# Mutating a minibinder against a Rubinisphaera S30EA protein

The surface this binder covers is formed by two helices and their neighboring loops, where leucines, a valine and a tyrosine lie among charged side chains, most of them positive. It belongs to the sigma 54 modulation protein / S30EA ribosomal protein from Rubinisphaera, and the sequence here may be one domain of it.

Target: MKIDCVIDCDLPGLVRESAEQRAQTRLGRFEEVIEDVKIAFKDHNGPKKGVDTECIVEVHLHDHPDVIIHETSDKVGKALYQGLIRAARAVARTVDVKQNRRKYQEGRQAKLEVAEV

Starting binder, 94 residues: HRLMRIARRYIRKLRRDPEGAEEILEEFAEEIIKEIEESEEDDEELLRQLEQVAKELKKVEEYYMMAFIFALAEKAVESSPRARRIIRRLIRRV

Predicted starting complex, target first:
């Protein structure tokens, strides 16, 4: 299945498609818990050398806290790569904790439904 | 053939100068676009070679493969319709 990814900035179509595909590659294993992913880039037109591009990756999860990552780099692609890696790690941590809790709750719900008169 | 020959040259550059990787990958992507636009090979063969190029880059460093694909996408925006079609297909396959 495909993760719902929204690119919240003005990008040419191929660049947008590349960003969406990278998000799918890094976050696709979590698709059942992901409601959507929002990616934005902010160009901080500050000083020269190493012009800073900020990539913001927001992963909105079903029944879990949102994961929001800010990554800055001198290259858009680098900021995206690093941002997605950190986002995937954060989602994994969130899911591992909630997955154990969810499995417990689902087991309780199933027992309650059977016992209900 | 020609895309893999180009790739081998740039992979050697990447191994010798990892700190310059971003500039090397930009040059690599530009040369690949130019070769696609000038090539008489059919699109399927070019795509197959590009997939192999991406695979070889990934063996060196996964970031290199990702950065290469992103650079290709940026440069393809202003390239020929043929190059754009081929690069779009590559993006979806890697």

Every structure here is a prediction, and every verdict on binding is inferred from those structures without any measurement. Each candidate is made from the current lead, the best design so far, and compared with it. Mutations are always in the binder.

## Candidate 1: tyrosine 63 to phenylalanine

Q: Tyr63, on binder helix 4, rests against target Lys78 and Tyr81. What happens without its hydroxyl?

A: Predicted affinity is lower. The binder cannot be placed reliably, so a role for the hydroxyl is only an inference.

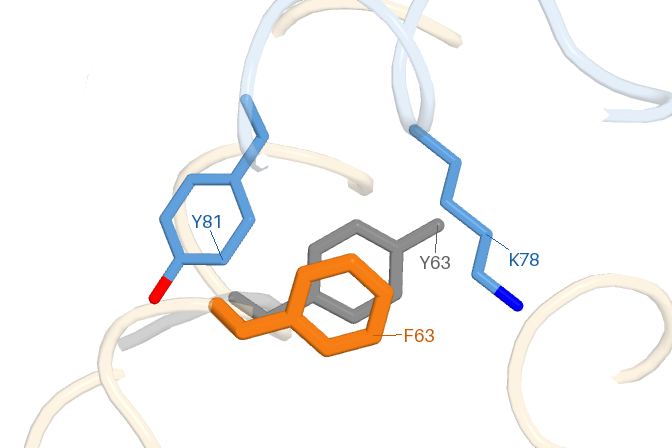
Tyrosine 63 to phenylalanine, with the old side chain gray, the new one orange, and target Lys78 and Tyr81 blue. The close-ups each come from a single predicted structure, whose polar contacts are dashed; some don't hold up in repeat predictions, and the text doesn't count them.

## Candidate 2: glutamate 22 to arginine, arginine 88 to lysine

Q: Binder Glu22, on helix 2, touches target Lys75 and forms a salt bridge with Lys78. Binder Arg88, on helix 5, touches target Leu14 and pairs with Glu17. How do arginine and lysine compare?

A: The modelled interface deteriorates sharply, leaving no dependable pose. A positive charge facing two lysines may be repelled, though neither mutation is tested alone.

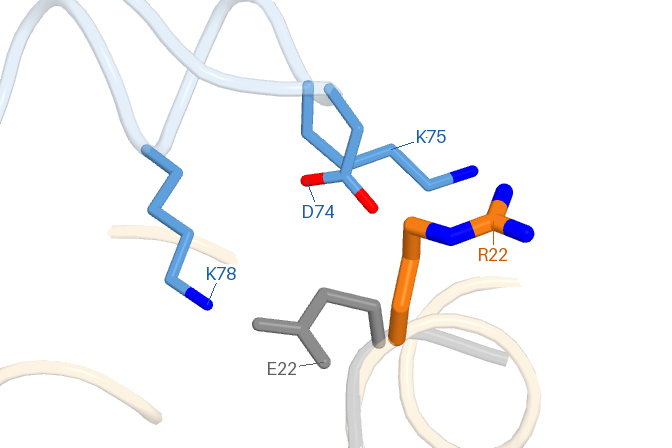
Glutamate 22 to arginine, overlaid on the earlier pose, with target Asp74, Lys75 and Lys78.

## Candidate 3: glutamate 22 to alanine, valine 77 to isoleucine

Q: Binder Glu22 meets those same lysines, while Val77, on helix 4, touches target Pro12. What if the first shrinks and the second grows?

A: The pair is predicted to weaken binding. Placement is uncertain, and either the missing charge or the added bulk could be responsible.

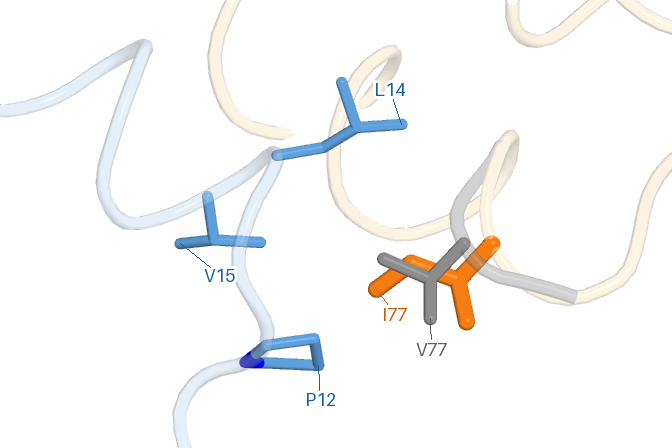
Valine 77 to isoleucine, with target Pro12, Leu14 and Val15.

## Candidate 4: tyrosine 63 to tryptophan, glutamate 74 to isoleucine

Q: On binder helix 4, Tyr63 contacts target Lys78 and Tyr81, and binder Glu74 contacts target Val15. What do a bigger ring and a nonpolar branch do?

A: Predicted affinity drops. No clear binding arrangement emerges, and the two effects cannot be separated.

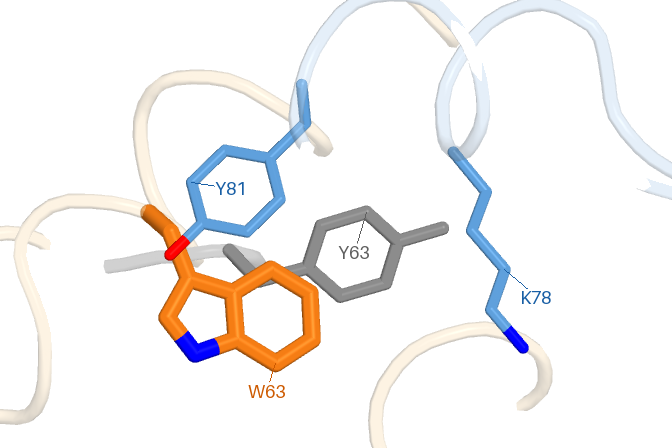
Tyrosine 63 to tryptophan, with target Lys78 and Tyr81.

## Candidate 5: valine 77 to aspartate

Q: Binder Val77 leans on target Pro12. How does a short acid fare here?

A: The modelled interface improves, and this becomes the current lead. Asp77 touches target Leu14 and hydrogen-bonds to its backbone. Binder Ile87 and Ile91 also reach that leucine, and Ile91 meets target Glu17. Aspartate plausibly suits this spot because a target helix begins here, exposing backbone NH groups.

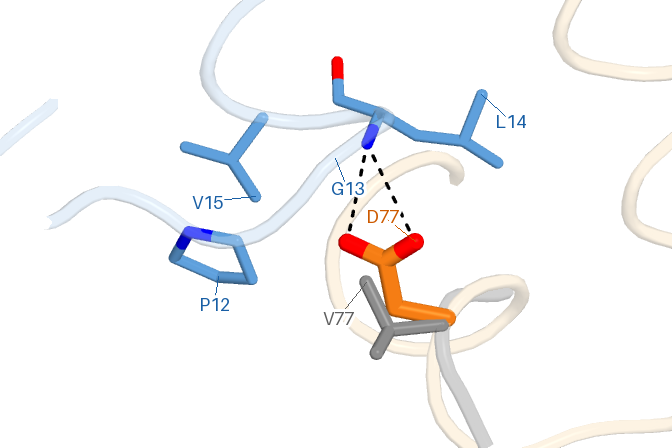
Valine 77 to aspartate, with target Pro12, Gly13, Leu14 and Val15.

## Candidate 6: tyrosine 63 to phenylalanine

Q: Binder Tyr63 still lies against target Lys78 and Tyr81. How does phenylalanine do with Asp77 in place?

A: It is again predicted to weaken binding. Phe63 keeps target Tyr81 but loses Lys78, and binder Glu22 sits near the like-charged target Asp74. The hydroxyl may help seat the ring against the lysine.

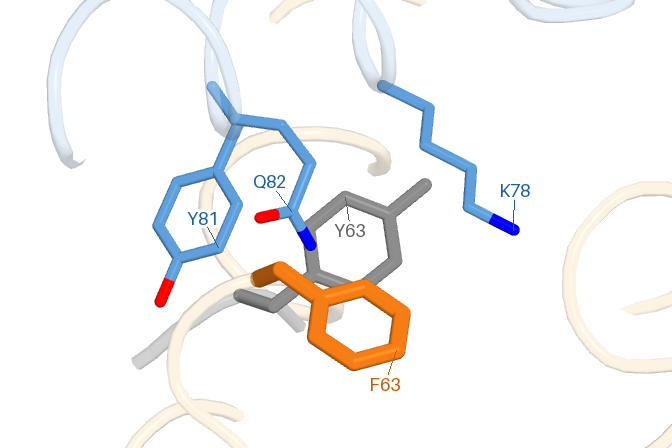
Tyrosine 63 to phenylalanine, with target Lys78, Tyr81 and Gln82.

## Candidate 7: methionine 66 to lysine, aspartate 77 to glutamine

Q: Binder Met66, on helix 4, nestles among target Arg22, Gly77, Leu80 and Tyr81, while binder Asp77 holds the backbone of target Leu14. What follows when both change?

A: Predicted affinity is far lower, and the binder finds no convincing position. Lysine may be repelled by target Arg22, or glutamine may be too long for the helix tip.

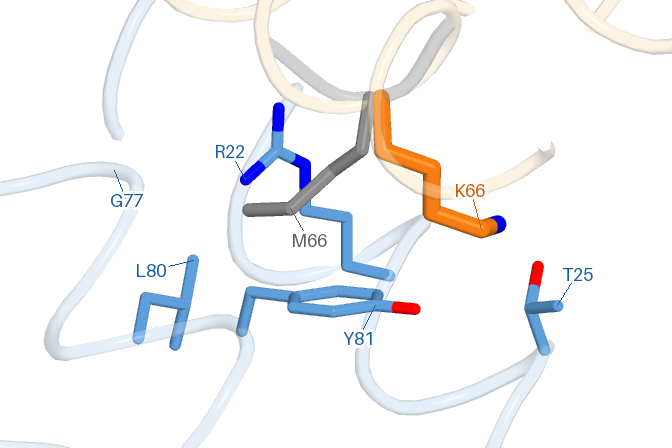
Methionine 66 to lysine, with target Arg22, Thr25, Gly77, Leu80 and Tyr81.

## Candidate 8: methionine 66 to phenylalanine

Q: What if a rigid ring replaces the binder's flexible Met66 against target Arg22, Gly77, Leu80 and Tyr81?

A: The mutation is predicted to strengthen binding and joins the current lead. Phe66 keeps the same partners, although binder Ile91 loses target Glu17. The flat ring may fit more snugly beside the arginine and tyrosine.

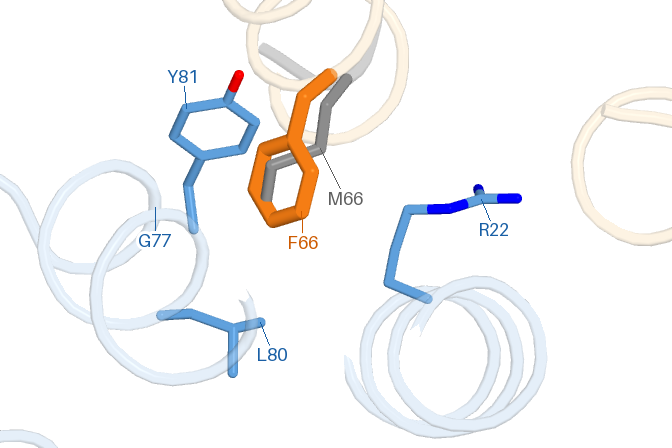
Methionine 66 to phenylalanine, with target Arg22, Gly77, Leu80 and Tyr81.

## Candidate 9: valine 94 to glutamine

Q: The binder's last residue, Val94, hydrogen-bonds through its backbone to target Arg22. Does a polar side chain matter?

A: Predicted affinity is about the same, so valine stays. Gln94 keeps the bond, which probably needs no particular side chain.

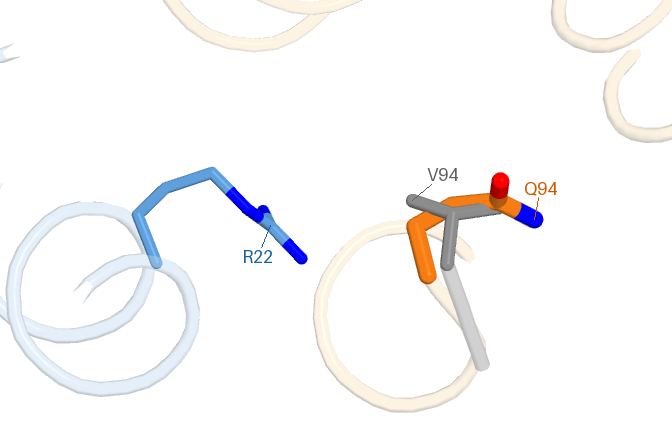
Valine 94 to glutamine, with target Arg22.

## Candidate 10: glutamate 22 to asparagine

Q: In the current lead, binder Glu22 touches target Lys75. What does a shorter, neutral residue do?

A: The modelled interface holds steady, and glutamate is retained. Asn22 only grazes target Lys78, suggesting the negative charge is dispensable in this design.

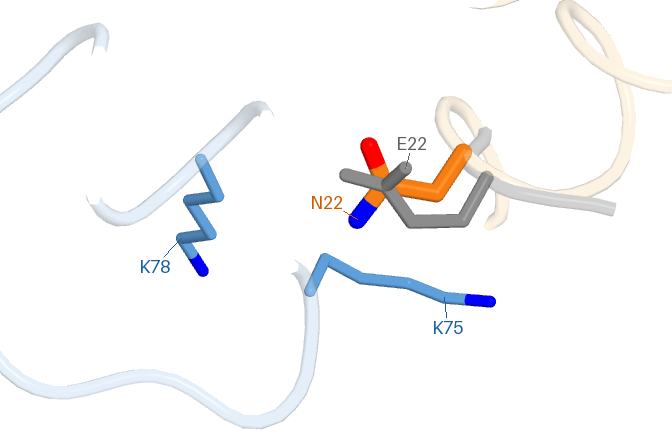
Glutamate 22 to asparagine, with target Lys75 and Lys78.

## Candidate 11: aspartate 77 to serine, valine 94 to alanine

Q: Binder Asp77 now touches target Gly13 and Leu14 and bonds to the backbone of Leu14 and Val15. Binder Val94 bonds to target Arg22. What if both shrink?

A: Predicted affinity hardly moves, and neither mutation is kept. Ser77 just brushes target Pro12, Leu14 and Val15, as Ala94 does target Arg22. The contacts do not explain why losing those bonds costs so little.

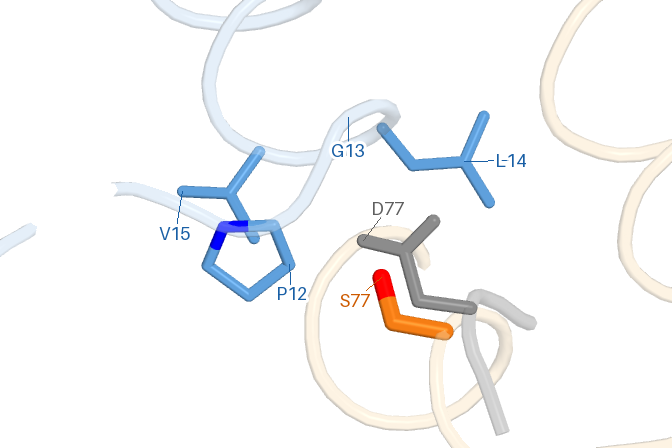
Aspartate 77 to serine, with target Pro12, Gly13, Leu14 and Val15.

## Candidate 12: alanine 73 to glycine

Q: Ala73, on binder helix 4, sits against target Leu14 and Val15. What is its methyl group worth?

A: Predicted binding is much the same, and alanine stays. Gly73 scarcely reaches either residue, and binder Ile91 loses target Gln21, so these contacts seem to contribute little.

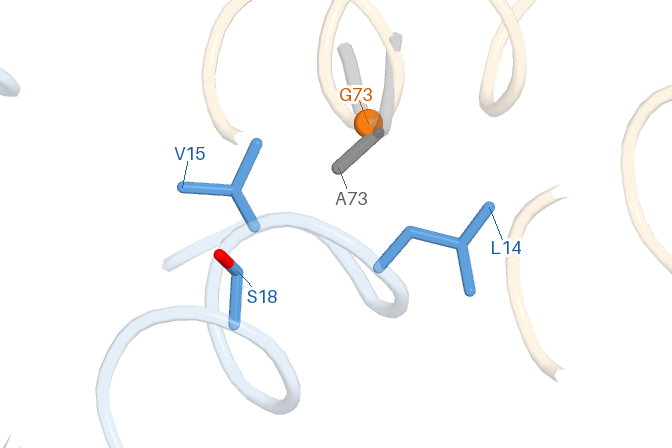
Alanine 73 to glycine, with target Leu14, Val15 and Ser18.

## Candidate 13: tyrosine 63 to isoleucine

Q: How does a branched side chain compare with the binder's Tyr63 ring against target Lys78 and Tyr81?

A: The modelled interface deteriorates greatly. Ile63 retains only target Tyr81. Binder Phe66 trades target Gly77 and Leu80 for Arg26, and binder Glu22 approaches target Asp74. The tyrosine seems to help position its neighbors too.

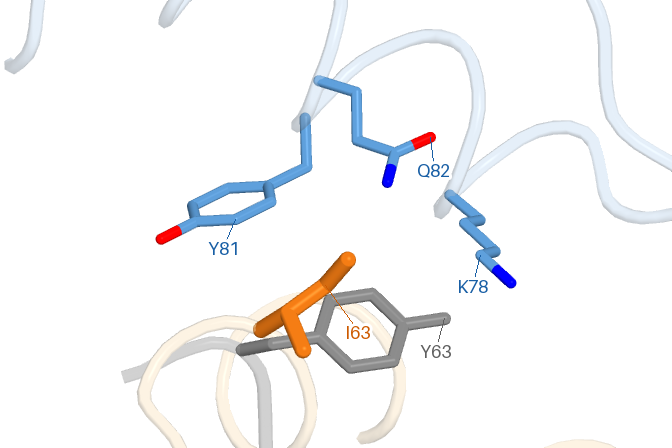
Tyrosine 63 to isoleucine, with target Lys78, Tyr81 and Gln82.

## Candidate 14: glutamate 62 to aspartate, glutamate 74 to alanine

Q: On binder helix 4, Glu62 forms a salt bridge with target Arg26, and Glu74 touches target Val15. What comes of shortening both?

A: Predicted affinity is higher, and both enter the current lead. Asp62 keeps the bridge and adds packing and a hydrogen bond with target Tyr81, while Ala74 skims target Val15. The new bond may help, as may removing a charge beside valine, but neither mutation is isolated.

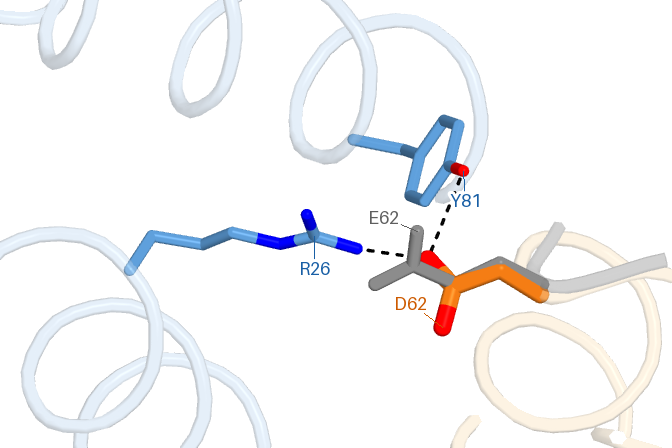
Glutamate 62 to aspartate, with target Arg26 and Tyr81.

## Candidate 15: isoleucine 69 to leucine

Q: Ile69, on binder helix 4, lightly touches target Ser18 and Arg22. What does moving its branch do?

A: Predicted affinity stays level, so isoleucine remains. Leu69 settles against target Arg22, but binder Asp77 loses its bond to target Val15 and binder Ile91 leaves target Leu14. Gain and losses may cancel.

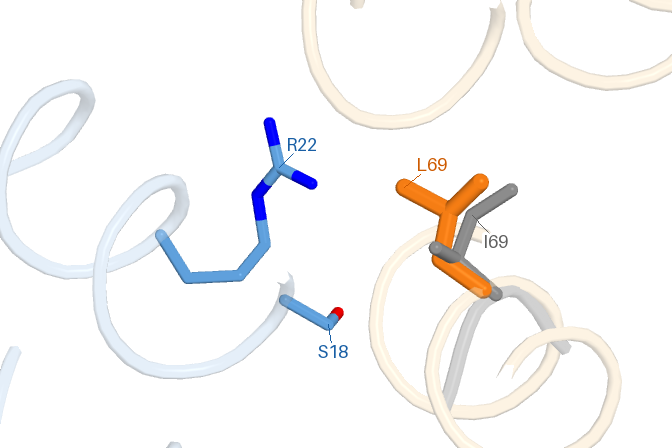
Isoleucine 69 to leucine, with target Ser18 and Arg22.

## Candidate 16: phenylalanine 66 to glutamate

Q: Binder Phe66 contacts target Arg22, Gly77, Leu80 and Tyr81. What happens with an acid there?

A: Little changes in predicted affinity, and phenylalanine stays. Glu66 still touches target Arg22 and Tyr81 and forms salt bridges with Arg22 and Arg26. Charge pairing apparently offsets the lost nonpolar contact.

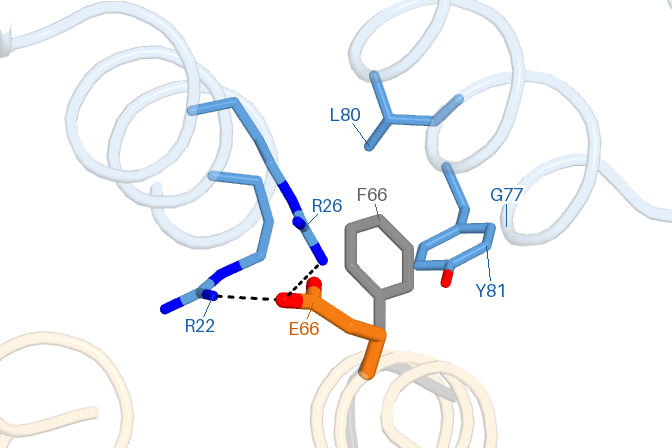
Phenylalanine 66 to glutamate, with target Arg22, Arg26, Gly77, Leu80 and Tyr81.

## Candidate 17: glutamate 30 to lysine

Q: Glu30, on binder helix 2, has no consistent partner on the target. Does reversing its charge register?

A: The modelled interface is essentially unchanged, and the mutation is set aside. Lys30 also lacks a partner, which probably explains why.

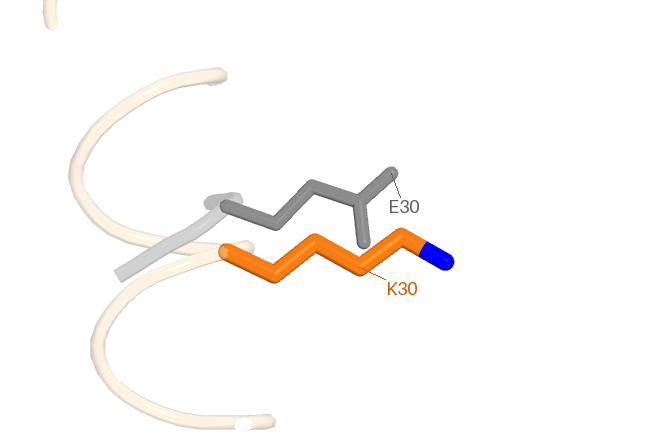
Glutamate 30 to lysine, with no target residue near enough to draw.

## Candidate 18: arginine 88 to tyrosine

Q: Binder Arg88 lies across target Leu14 and Glu17, pairing with the latter's charge. How does tyrosine compare?

A: Predicted binding is comparable, so arginine stays. Tyr88 touches both residues without the salt bridge, while binder Arg92 nears the like-charged target Lys2. Packing may be enough at this position.

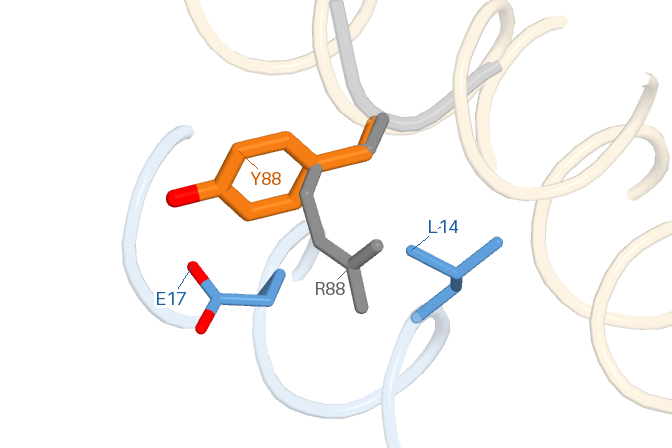
Arginine 88 to tyrosine, with target Leu14 and Glu17.

## Candidate 19: phenylalanine 70 to methionine

Q: Phe70, on binder helix 4, presses against target Val15, Gly77 and Leu80. What does a slimmer, flexible chain do?

A: It is predicted to strengthen binding and is kept. Met70 rests on target Ser18 instead, and binder Glu22 regains its salt bridge with target Lys78. The binder may seat more comfortably, though the contacts alone do not settle why.

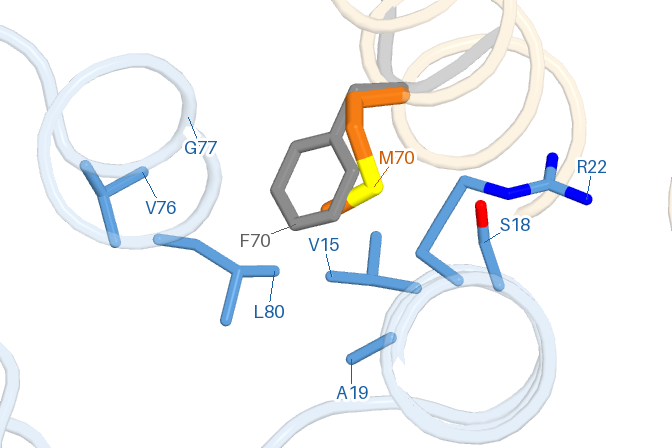
Phenylalanine 70 to methionine, with target residues including Val15, Ser18, Gly77 and Leu80.

## The final design

Candidate 19 is the best overall, with far higher predicted affinity than the start and a confidently modelled interface. It carries glutamate 62 to aspartate, methionine 66 to phenylalanine, phenylalanine 70 to methionine, glutamate 74 to alanine and valine 77 to aspartate.

Final binder: HRLMRIARRYIRKLRRDPEGAEEILEEFAEEIIKEIEESEEDDEELLRQLEQVAKELKKVEDYYMFAFIMALAAKADESSPRARRIIRRLIRRV

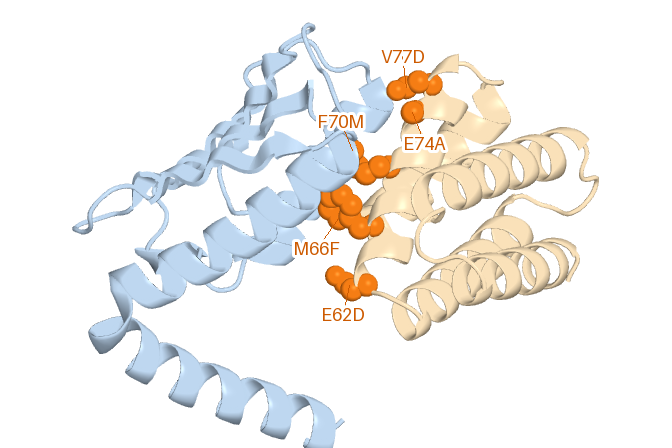
The final complex, with the target pale blue, the binder pale orange and the mutated side chains as orange spheres.

## What this target wants

Binder helix 4 carries most of the interface. Around target Tyr81 and the nearby arginines, the predictions favor an acid at binder position 62, tyrosine at 63, and either phenylalanine or glutamate at 66. Aspartate at 62 is favored together with alanine at 74. Further along, they prefer methionine to phenylalanine at 70, and a short polar residue at 77 facing the start of the target helix: aspartate, or possibly serine. On helix 5, binder Arg84, Ile87, Arg88 and Ile91 surround target Leu14, with tyrosine also tolerated at 88.

Above all, the predictions argue against replacing binder Tyr63. They also caution against positive charges at binder positions 22 and 66, which face the target's lysines and arginines, although that evidence comes only from paired mutations.